The target was a DUF7041 domain-containing protein from Araneoidea, possibly just one domain of it: MSEVGAVQIPVYNRSDPALWFIMCESTFKLAAPKPITESVTKFNYVVSHLPPEVASLVRDILMNPDATDPQNLCI

The starting binder was an antibody Fv, numbered sequentially along each chain: VH: EVQLVQSGAEVKKPGESLKISCKGSGYDFWDALIGWVRQMPGKGLEWMGIIIPVKGATRYSPSFQGQVTISADKSITTAYLQWSSLKASDTAMYYCARFKLLIGFDYWGQGTLVTVSS VL: DIVMTQTPLSSPVTLGQPASISCRSSQSLVRSDGVNALSWLQQRPGQPPRLLIYDASTRFSGVPDRFSGSGAGTDFTLKISRVEAEDVGVYYCMQDLQFPFTFGGGTKVEIK

In silico complex, binder last:
């Protein structure tokens, strides 16, 4: 069984994004069988419920490795 | 009370390395990104790049790609901007700012003045 | 890259009078959900930028209601209904529809 399965993320409210994030946090705290506390898991849930253009910004960061990125430390 | 506190002003010579920091507090780190913005003396704002601290993934403006490194230490909620070899043209004010998805750059650090003189 | 063009470059205003700042983008900033990915920032002298307006017209928390944003697509306006001494500074528009994020050149508001 999935320990992170039954989470109903609130419908995005484009008129009040700050409230939407508050409701997401509340949903994570109330998740069954146990609260969702892991930051990467929270992030992934939020991203899957974003408008396409906003999700694309996130995807562009994650899926577009920069060959000149010093973080790679190839040498 | 969201705060972004940057490291202090720097006076450097060309060719020296430098790493400046931006420590965030008062918010949940999982849903925010950190961007870096340059302001050259008397000029406007230039977006340099952005990082997802919980993932470590970065995206640079084409103008700054290969010029700087953006990194983060998620355990201490700190982002970094660094140069391996400074140039006089790097003299500027550098801001970090929190990018909240769906909102934008909502909170800004106080800025770090970097002066590079021969 | 989306080019952001602001006018005027400088806006001297009598205290208590309105100010209006224009921002034009080289391409539409509208998302598929109808929201315009346009922010307005204020930079007071010697201070970091501060968010005033996001989504073209939504005031950020703690921003006085004398600031209002309007517009859609490629044409956007920031209005200050009654300029106060604390409103002196440079105002920037910014798009966050796509990378690279880009800013307008800034509009200096000053009391004449």
């Amino acid at each position: 069984m999935s320990e992170v399965g039954a989470v109903q993320i609130p419908v995005y409210n484009r008129s009040d994004p700050a409230l939407w994030f508050i409701m997401c946090e509340s949903t994570f705290k109330l998740a069954a069988p146990k609260p969702i506390t892991e930051s990467v898991t929270k992030f992934n849930y939020v991203v899957s419920h974003l408008p396409p253009e906003v999700a694309s910004l996130v995807r562009d960061i994650l899926m577009n490795p920069d060959a000149t990125d010093p973080q790679n430390l190839c040498i | 009370e969201v705060q972004l506190v940057q490291s202090g002003a720097e006076v450097k010579k060309p060719g020296e390395s430098l790493k400046i920091s931006c420590k965030g507090s008062g918010y949940d780190f999982w849903d925010a990104l950190i961007g870096w913005v340059r302001q050259m003396p008397g000029k406007g704002l230039e977006w340099m790049g952005i990082i997802i601290p919980v993932k470590g993934a970065t995206r640079y403006s084409p103008s700054f790609q290969g010029q700087v490194t953006i990194s983060a230490d998620k355990s201490i909620t700190t982002a970094y901007l660094q140069w391996s070899s400074l140039k006089a043209s790097d003299t500027a004010m550098y801001y970090c700012a929190r990018f909240k998805l769906l909102i934008g750059f909502d909170y800004w650090g106080q800025g770090t003045l970097v002066t590079v003189s021969s | 890259d989306i080019v952001m063009t602001q006018t005027p470059l400088s806006s001297p205003v009598t205290l208590g009078q309105p100010a209006s700042i224009s921002c034009r983008s080289s391409q539409s900033l509208v998302r598929s959900d109808g929201v315009n990915a346009l922010s307005w920032l204020q930079q007071r002298p010697g201070q970091p930028p501060r968010l005033l307006i996001y989504d073209a017209s939504t005031r950020f928390s703690g921003v006085p209601d004398r600031f209002s944003g309007s517009g859609a697509g490629t044409d956007f306006t920031l209005k200050i209904s009654r300029v106060e001494a604390e409103d002196v500074g440079v105002y920037y528009c910014m798009q966050d529809l796509q990378f690279p994020f880009t800013f307008g050149g800034g509009t200096k508001v000053e009391i004449k």

The site was largely helical. Heavy-chain loops covered hydrophobic target residues, including P17, F21, F43, V54, I61 and L62, while light-chain loops met target L57 and the charged R14 and E53. All structures and binding effects described here were computed, and none was measured. Each trial made replacements in the best design so far, called the template.

Trial 1 made the replacement heavy-chain L102→Y. The leucine had nestled among target Y12, P17, W20, F21, L50, P51 and V54. Computed binding went down sharply, and the template was kept. The variant could not be placed reliably on the target, but the likely problem was that a pocket suited to leucine had little room for a rigid ring tipped with a hydroxyl.

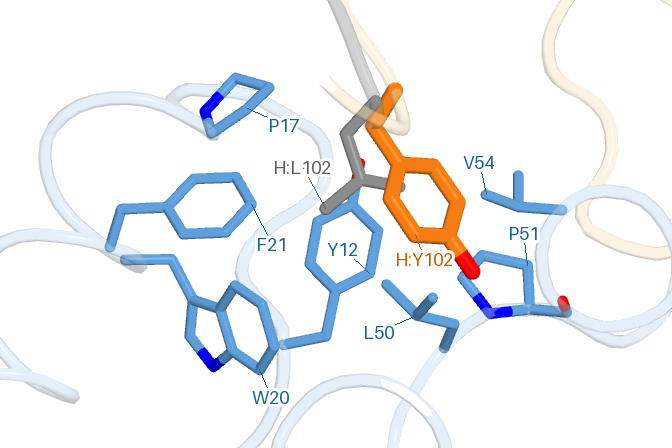
Heavy-chain L102→Y is overlaid on the template's pose, with the old side chain gray, the new one orange, and target Y12, P17, W20, F21, L50, P51 and V54 blue. These views use one predicted model apiece and draw its polar contacts as dashes; the description keeps to bonds found in a majority of the models.

Trial 2 combined heavy-chain F29→E + light-chain D96→T. The phenylalanine had no lasting target contact, and the aspartate only grazed target L57. The modelled interface improved, and this became the template. The glutamate brushed target S39, the threonine still grazed L57, and heavy-chain R59 stopped resting against target D60. These marginal contacts explained neither the gain nor which replacement produced it.

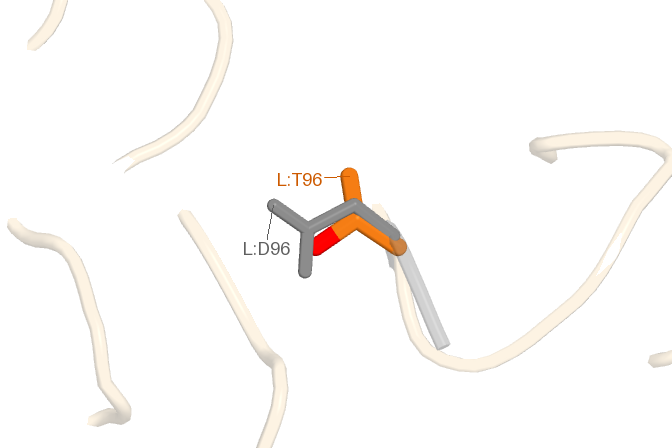
Light-chain D96→T is shown, with no target residue near enough to draw.

Trial 3 tested heavy-chain D31→E + L33→Y. The aspartate had lightly touched target F21, and the leucine had skimmed target F43 and I61. The pair was predicted to impair binding severely and was dropped. Although the tyrosine pressed against target F43, V58 and I61, the glutamate lay near target E25, which lost a hydrogen bond to heavy-chain W30. Repulsion between the acids, crowding by the ring, or both may have outweighed the added contact.

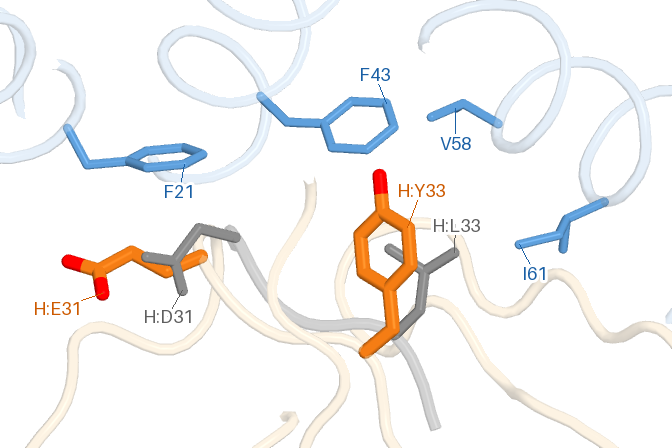
Heavy-chain D31→E + L33→Y are shown with target F21, F43, V58 and I61.

Trial 4 introduced heavy-chain D28→E + R59→D + L101→Y. The aspartate had sat near target E25, the arginine against I61 and N64, and the leucine against V54 and V58. The modelled interface deteriorated greatly, so the template stayed. No dependable bound arrangement emerged. A new acid near target D60 or a bulky ring against the valines could have been responsible, but their effects could not be separated.

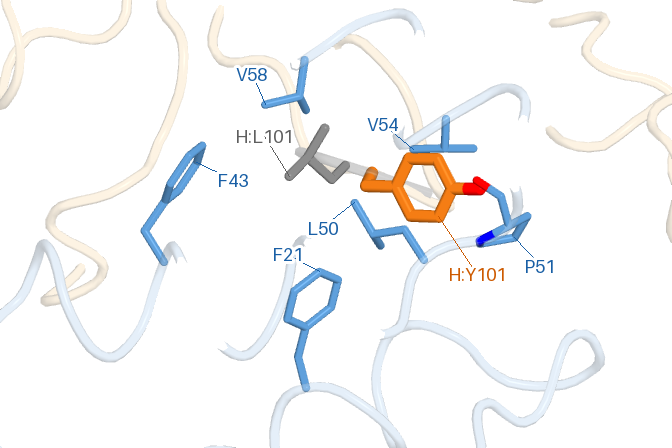
Heavy-chain L101→Y is overlaid on the template's pose beside target F21, F43, L50, P51, V54 and V58.

Trial 5 tried heavy-chain I52→W + I103→W. The first isoleucine had contacted target F43, I61 and L62, and the second P17. Computed binding went down, and neither was kept. Heavy-chain W52 traded target I61 for V40, while heavy-chain W103 added target A18 and F21. Among other shifts, heavy-chain V54 and K55 left target F43, and the lysine lost its hydrogen bond to target N44. The larger rings plausibly gained their contacts by displacing neighbours.

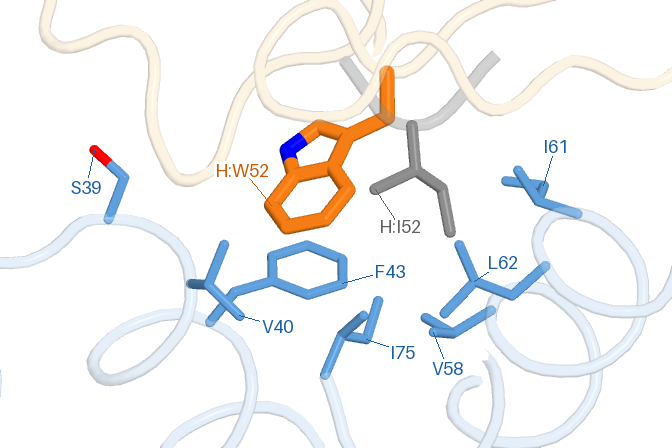
Heavy-chain I52→W is shown among target S39, V40, F43, V58, I61, L62 and I75.

Trial 6 made the single replacement light-chain R31→T. The arginine had lain across target P51, E53 and V54. This was predicted to improve binding and gave the next template. Threonine kept only the E53 contact. Heavy-chain D31, L101 and L102 gained target F21, L50 and R14, respectively, although L102 left F21 and V54, and light-chain D33 lost a backbone hydrogen bond to R14. A small, neutral side chain may have let the surrounding loops settle better.

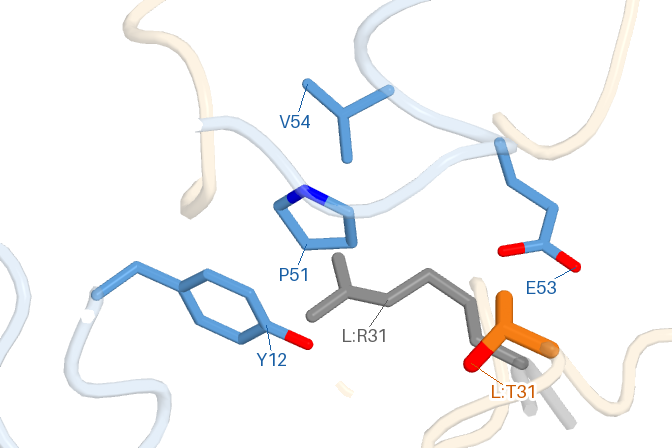
Light-chain R31→T is shown with target Y12, P51, E53 and V54.

Trial 7 paired heavy-chain D31→N + light-chain V30→L. The aspartate had rested on target F21, while the valine had no stable contact. Computed binding was about the same, and the template stood. Asparagine only brushed F21, leucine found no steady partner, and light-chain D33 gained contact with target Y12. Both replacements were conservative, which probably limited their effect.

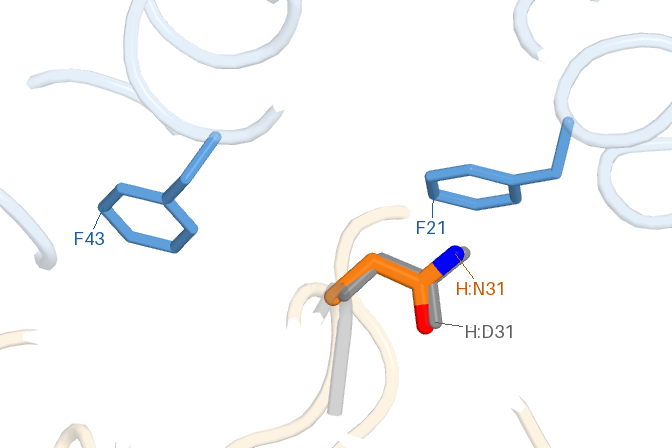
Heavy-chain D31→N is shown with target F21 and F43.

Trial 8 tested heavy-chain L101→G + light-chain S32→G. The leucine had contacted target L50, V54 and V58, and the serine had hydrogen-bonded to target E53 through both backbone and side chain. Computed binding fell steeply, and the pair was discarded. The complex was too uncertain to reveal new contacts. Glycine removed hydrophobic surface at one position and a hydroxyl at the other, and may also have loosened both loops.

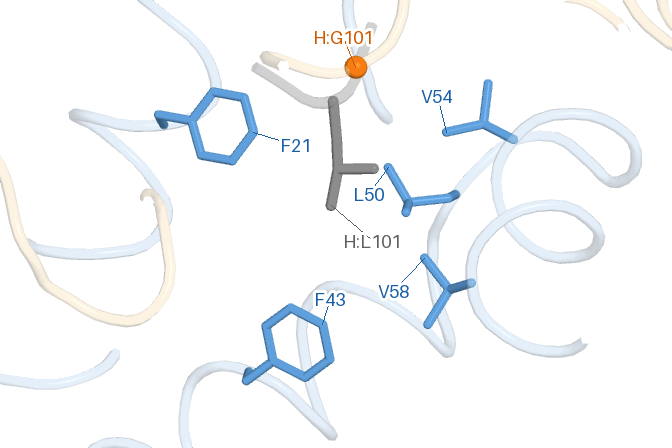
Heavy-chain L101→G is overlaid on the template's pose beside target F21, F43, L50, V54 and V58.

Trial 9 made heavy-chain D31→N alone, again replacing the aspartate against target F21. The modelled interface was essentially no better or worse, so the template remained. Contact with F21 became lighter, and heavy-chain Y60 reached target D66. The negative charge at this position appeared dispensable.

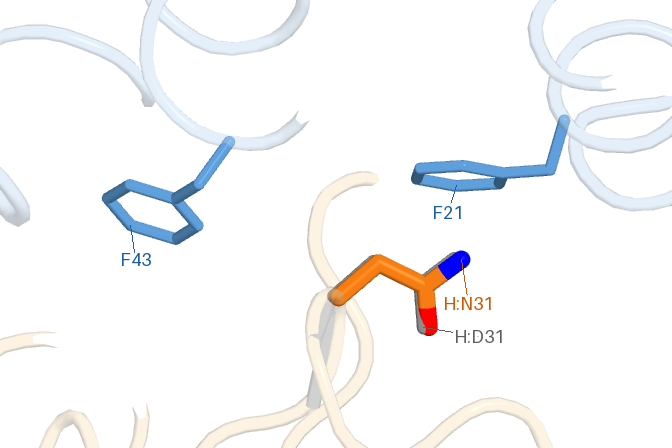
Heavy-chain D31→N is drawn beside target F21 and F43.

Trial 10 introduced light-chain S32→H + D33→W. The serine had hydrogen-bonded to target E53, while the aspartate had a hydrogen bond to target Y12 and a salt bridge with R14. The replacements were predicted to impair binding greatly and were not retained. No trustworthy placement was found. Bulky rings probably could not reproduce the polar network of the short side chains, although neither was tested alone.

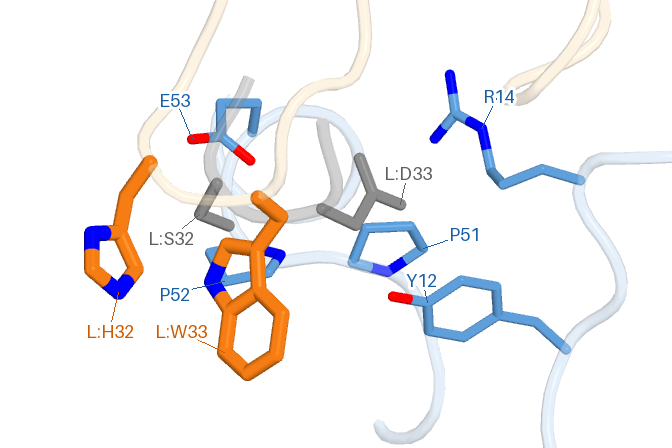
Light-chain S32→H + D33→W are overlaid on the template's pose beside target Y12, R14, P51, P52 and E53.

Trial 11 combined heavy-chain W30→Y + heavy-chain K100→F + light-chain T96→N. The tryptophan had covered target F28, S39, K42, F43 and V46, the lysine had leaned on F21, and the threonine had grazed L57. Computed binding held roughly level, leaving the template in place. Tyrosine kept the tryptophan's partners and hydrogen-bonded to target E25, phenylalanine added P17 and A18, and asparagine still grazed L57. Losses elsewhere may have offset these gains: heavy-chain V54 left target S39 and V40, and heavy-chain L101 left target V58.

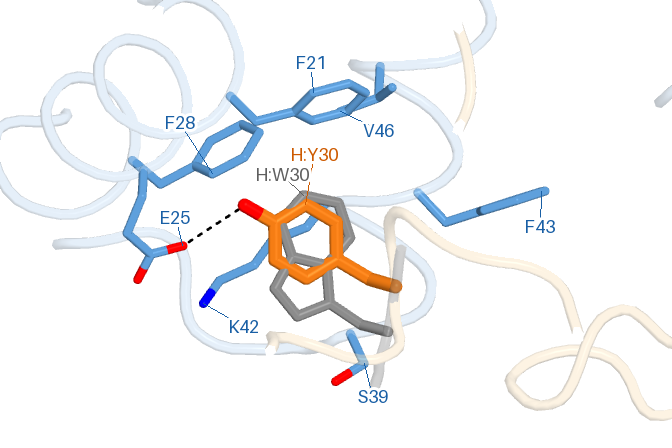
Heavy-chain W30→Y is shown among target F21, E25, F28, S39, K42, F43 and V46.

Trial 12 tried heavy-chain K55→F. The lysine had lain along target F43 and L62 and hydrogen-bonded to N44. The modelled interface deteriorated badly, and lysine stayed. The variant's position on the target was uncertain. Lysine offered a flexible hydrocarbon stem with a hydrogen-bonding tip, a combination that a rigid, nonpolar ring presumably could not replace.

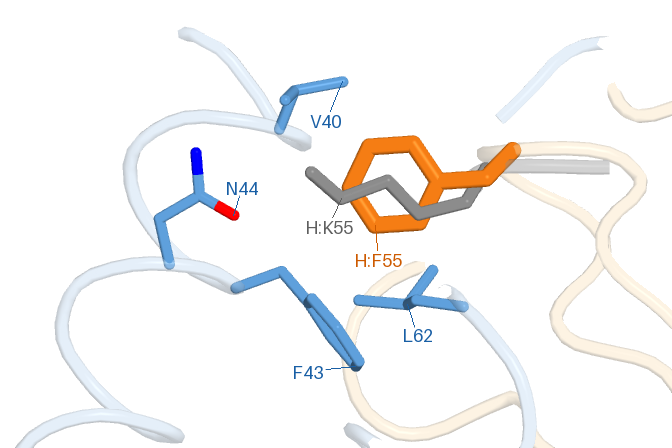
Heavy-chain K55→F is overlaid on the template's pose beside target V40, F43, N44 and L62.

Trial 13 tested heavy-chain D31→N + heavy-chain K100→M + light-chain T96→D. Both heavy-chain residues had contacted target F21, and the threonine had skimmed target L57. Computed binding went up, and all three entered the template. The new residues kept the same partners, while heavy-chain F99 gained contact with L57. Methionine may have suited the aromatic F21 better than a charged lysine did, but the gain could be assigned only to the combination.

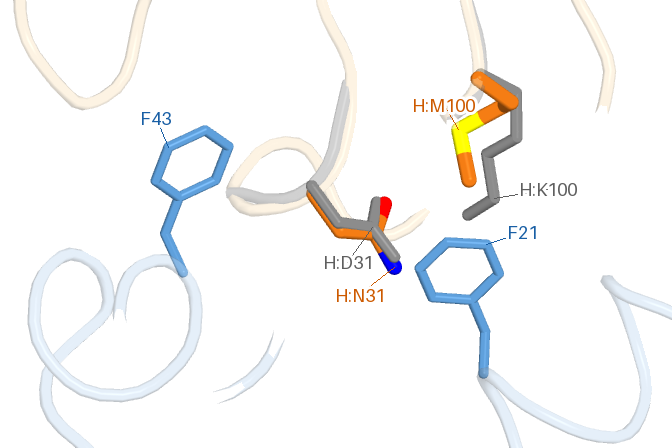
Heavy-chain D31→N + K100→M are shown with target F21 and F43.

Trial 14 paired heavy-chain R59→N + M100→I. The arginine had hydrogen-bonded to the backbone of target D60 and touched I61 and N64, while the methionine had rested on F21. Little change in binding was predicted, and the template was kept. Asparagine preserved all but the N64 contact, and isoleucine still met F21, suggesting that each could do much the same job as its predecessor.

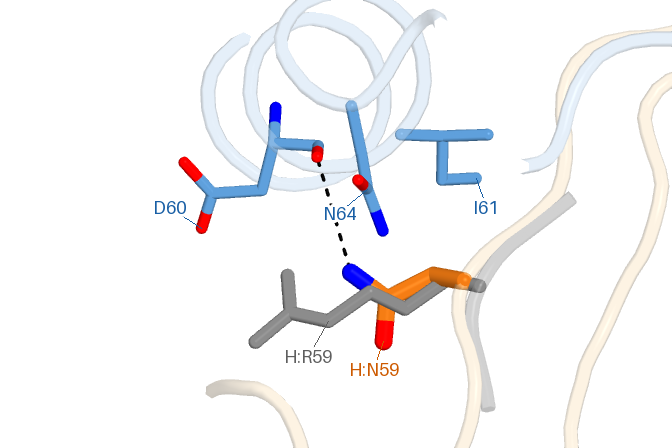
Heavy-chain R59→N is shown with target D60, I61 and N64.

Trial 15 combined heavy-chain N31→F + heavy-chain M100→D + light-chain T31→R. The asparagine and methionine had contacted target F21, and the threonine E53. Computed binding dropped heavily, and the variant was set aside. Phenylalanine met target F21 and V46, but aspartate made no lasting contact. Arginine regained target P51 and V54 while lying close to the positive R14, and heavy-chain L102 lost target R14 and P51. Charge repulsion and an acid poorly suited to F21 were both plausible causes.

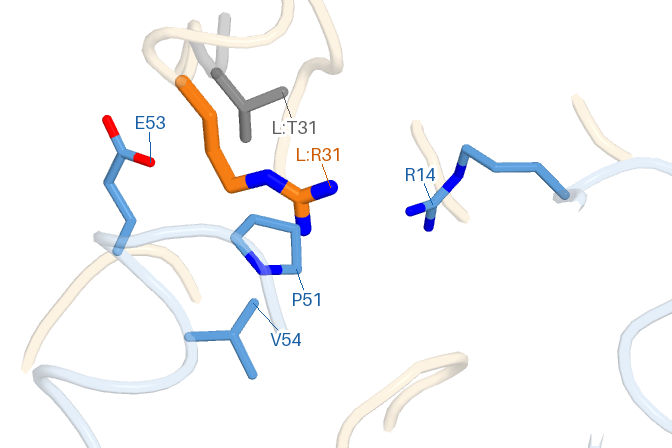
Light-chain T31→R is shown with target R14, P51, E53 and V54.

The best design came from trial 13 and was predicted to bind far better than the start. It carried heavy-chain F29→E + D31→N + K100→M and light-chain R31→T, with light-chain position 96 back at its original aspartate.

Its sequence was: VH: EVQLVQSGAEVKKPGESLKISCKGSGYDEWNALIGWVRQMPGKGLEWMGIIIPVKGATRYSPSFQGQVTISADKSITTAYLQWSSLKASDTAMYYCARFMLLIGFDYWGQGTLVTVSS VL: DIVMTQTPLSSPVTLGQPASISCRSSQSLVTSDGVNALSWLQQRPGQPPRLLIYDASTRFSGVPDRFSGSGAGTDFTLKISRVEAEDVGVYYCMQDLQFPFTFGGGTKVEIK

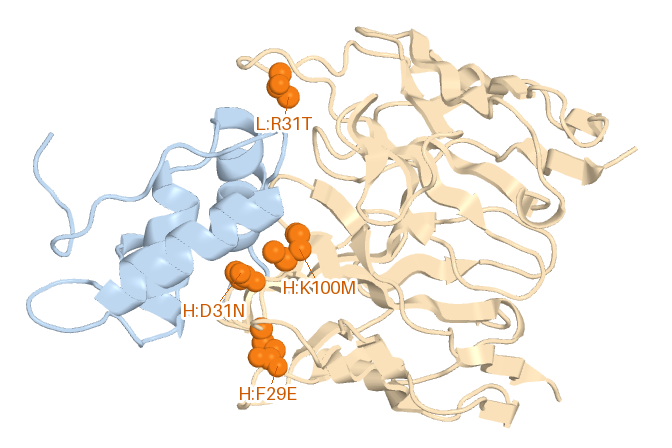
The whole final complex is shown with the target pale blue, the binder pale orange, and side chains that differ from the start as orange spheres.

Overall, the predictions favored a closely fitted hydrophobic centre. Heavy-chain L101 and L102 covered the surface around target L50, heavy-chain I52 met target F43, I61 and L62, and an aromatic residue at heavy-chain position 30 lay against target F28 and V46. Methionine or isoleucine at heavy-chain position 100 appeared to suit target F21. At the rim, they favored specific polar partners: heavy-chain K55 for target N44, light-chain S32 for target E53, and light-chain D33 for target Y12 and R14, with threonine preferred to arginine at light-chain position 31.

The clearest predicted penalties came from aromatic replacements at heavy-chain positions 55 and 102. Combined trials also cautioned against enlarging heavy-chain I52 or light-chain S32 and D33, against glycine or tyrosine at heavy-chain position 101, and against bringing more like charge toward target E25 or R14.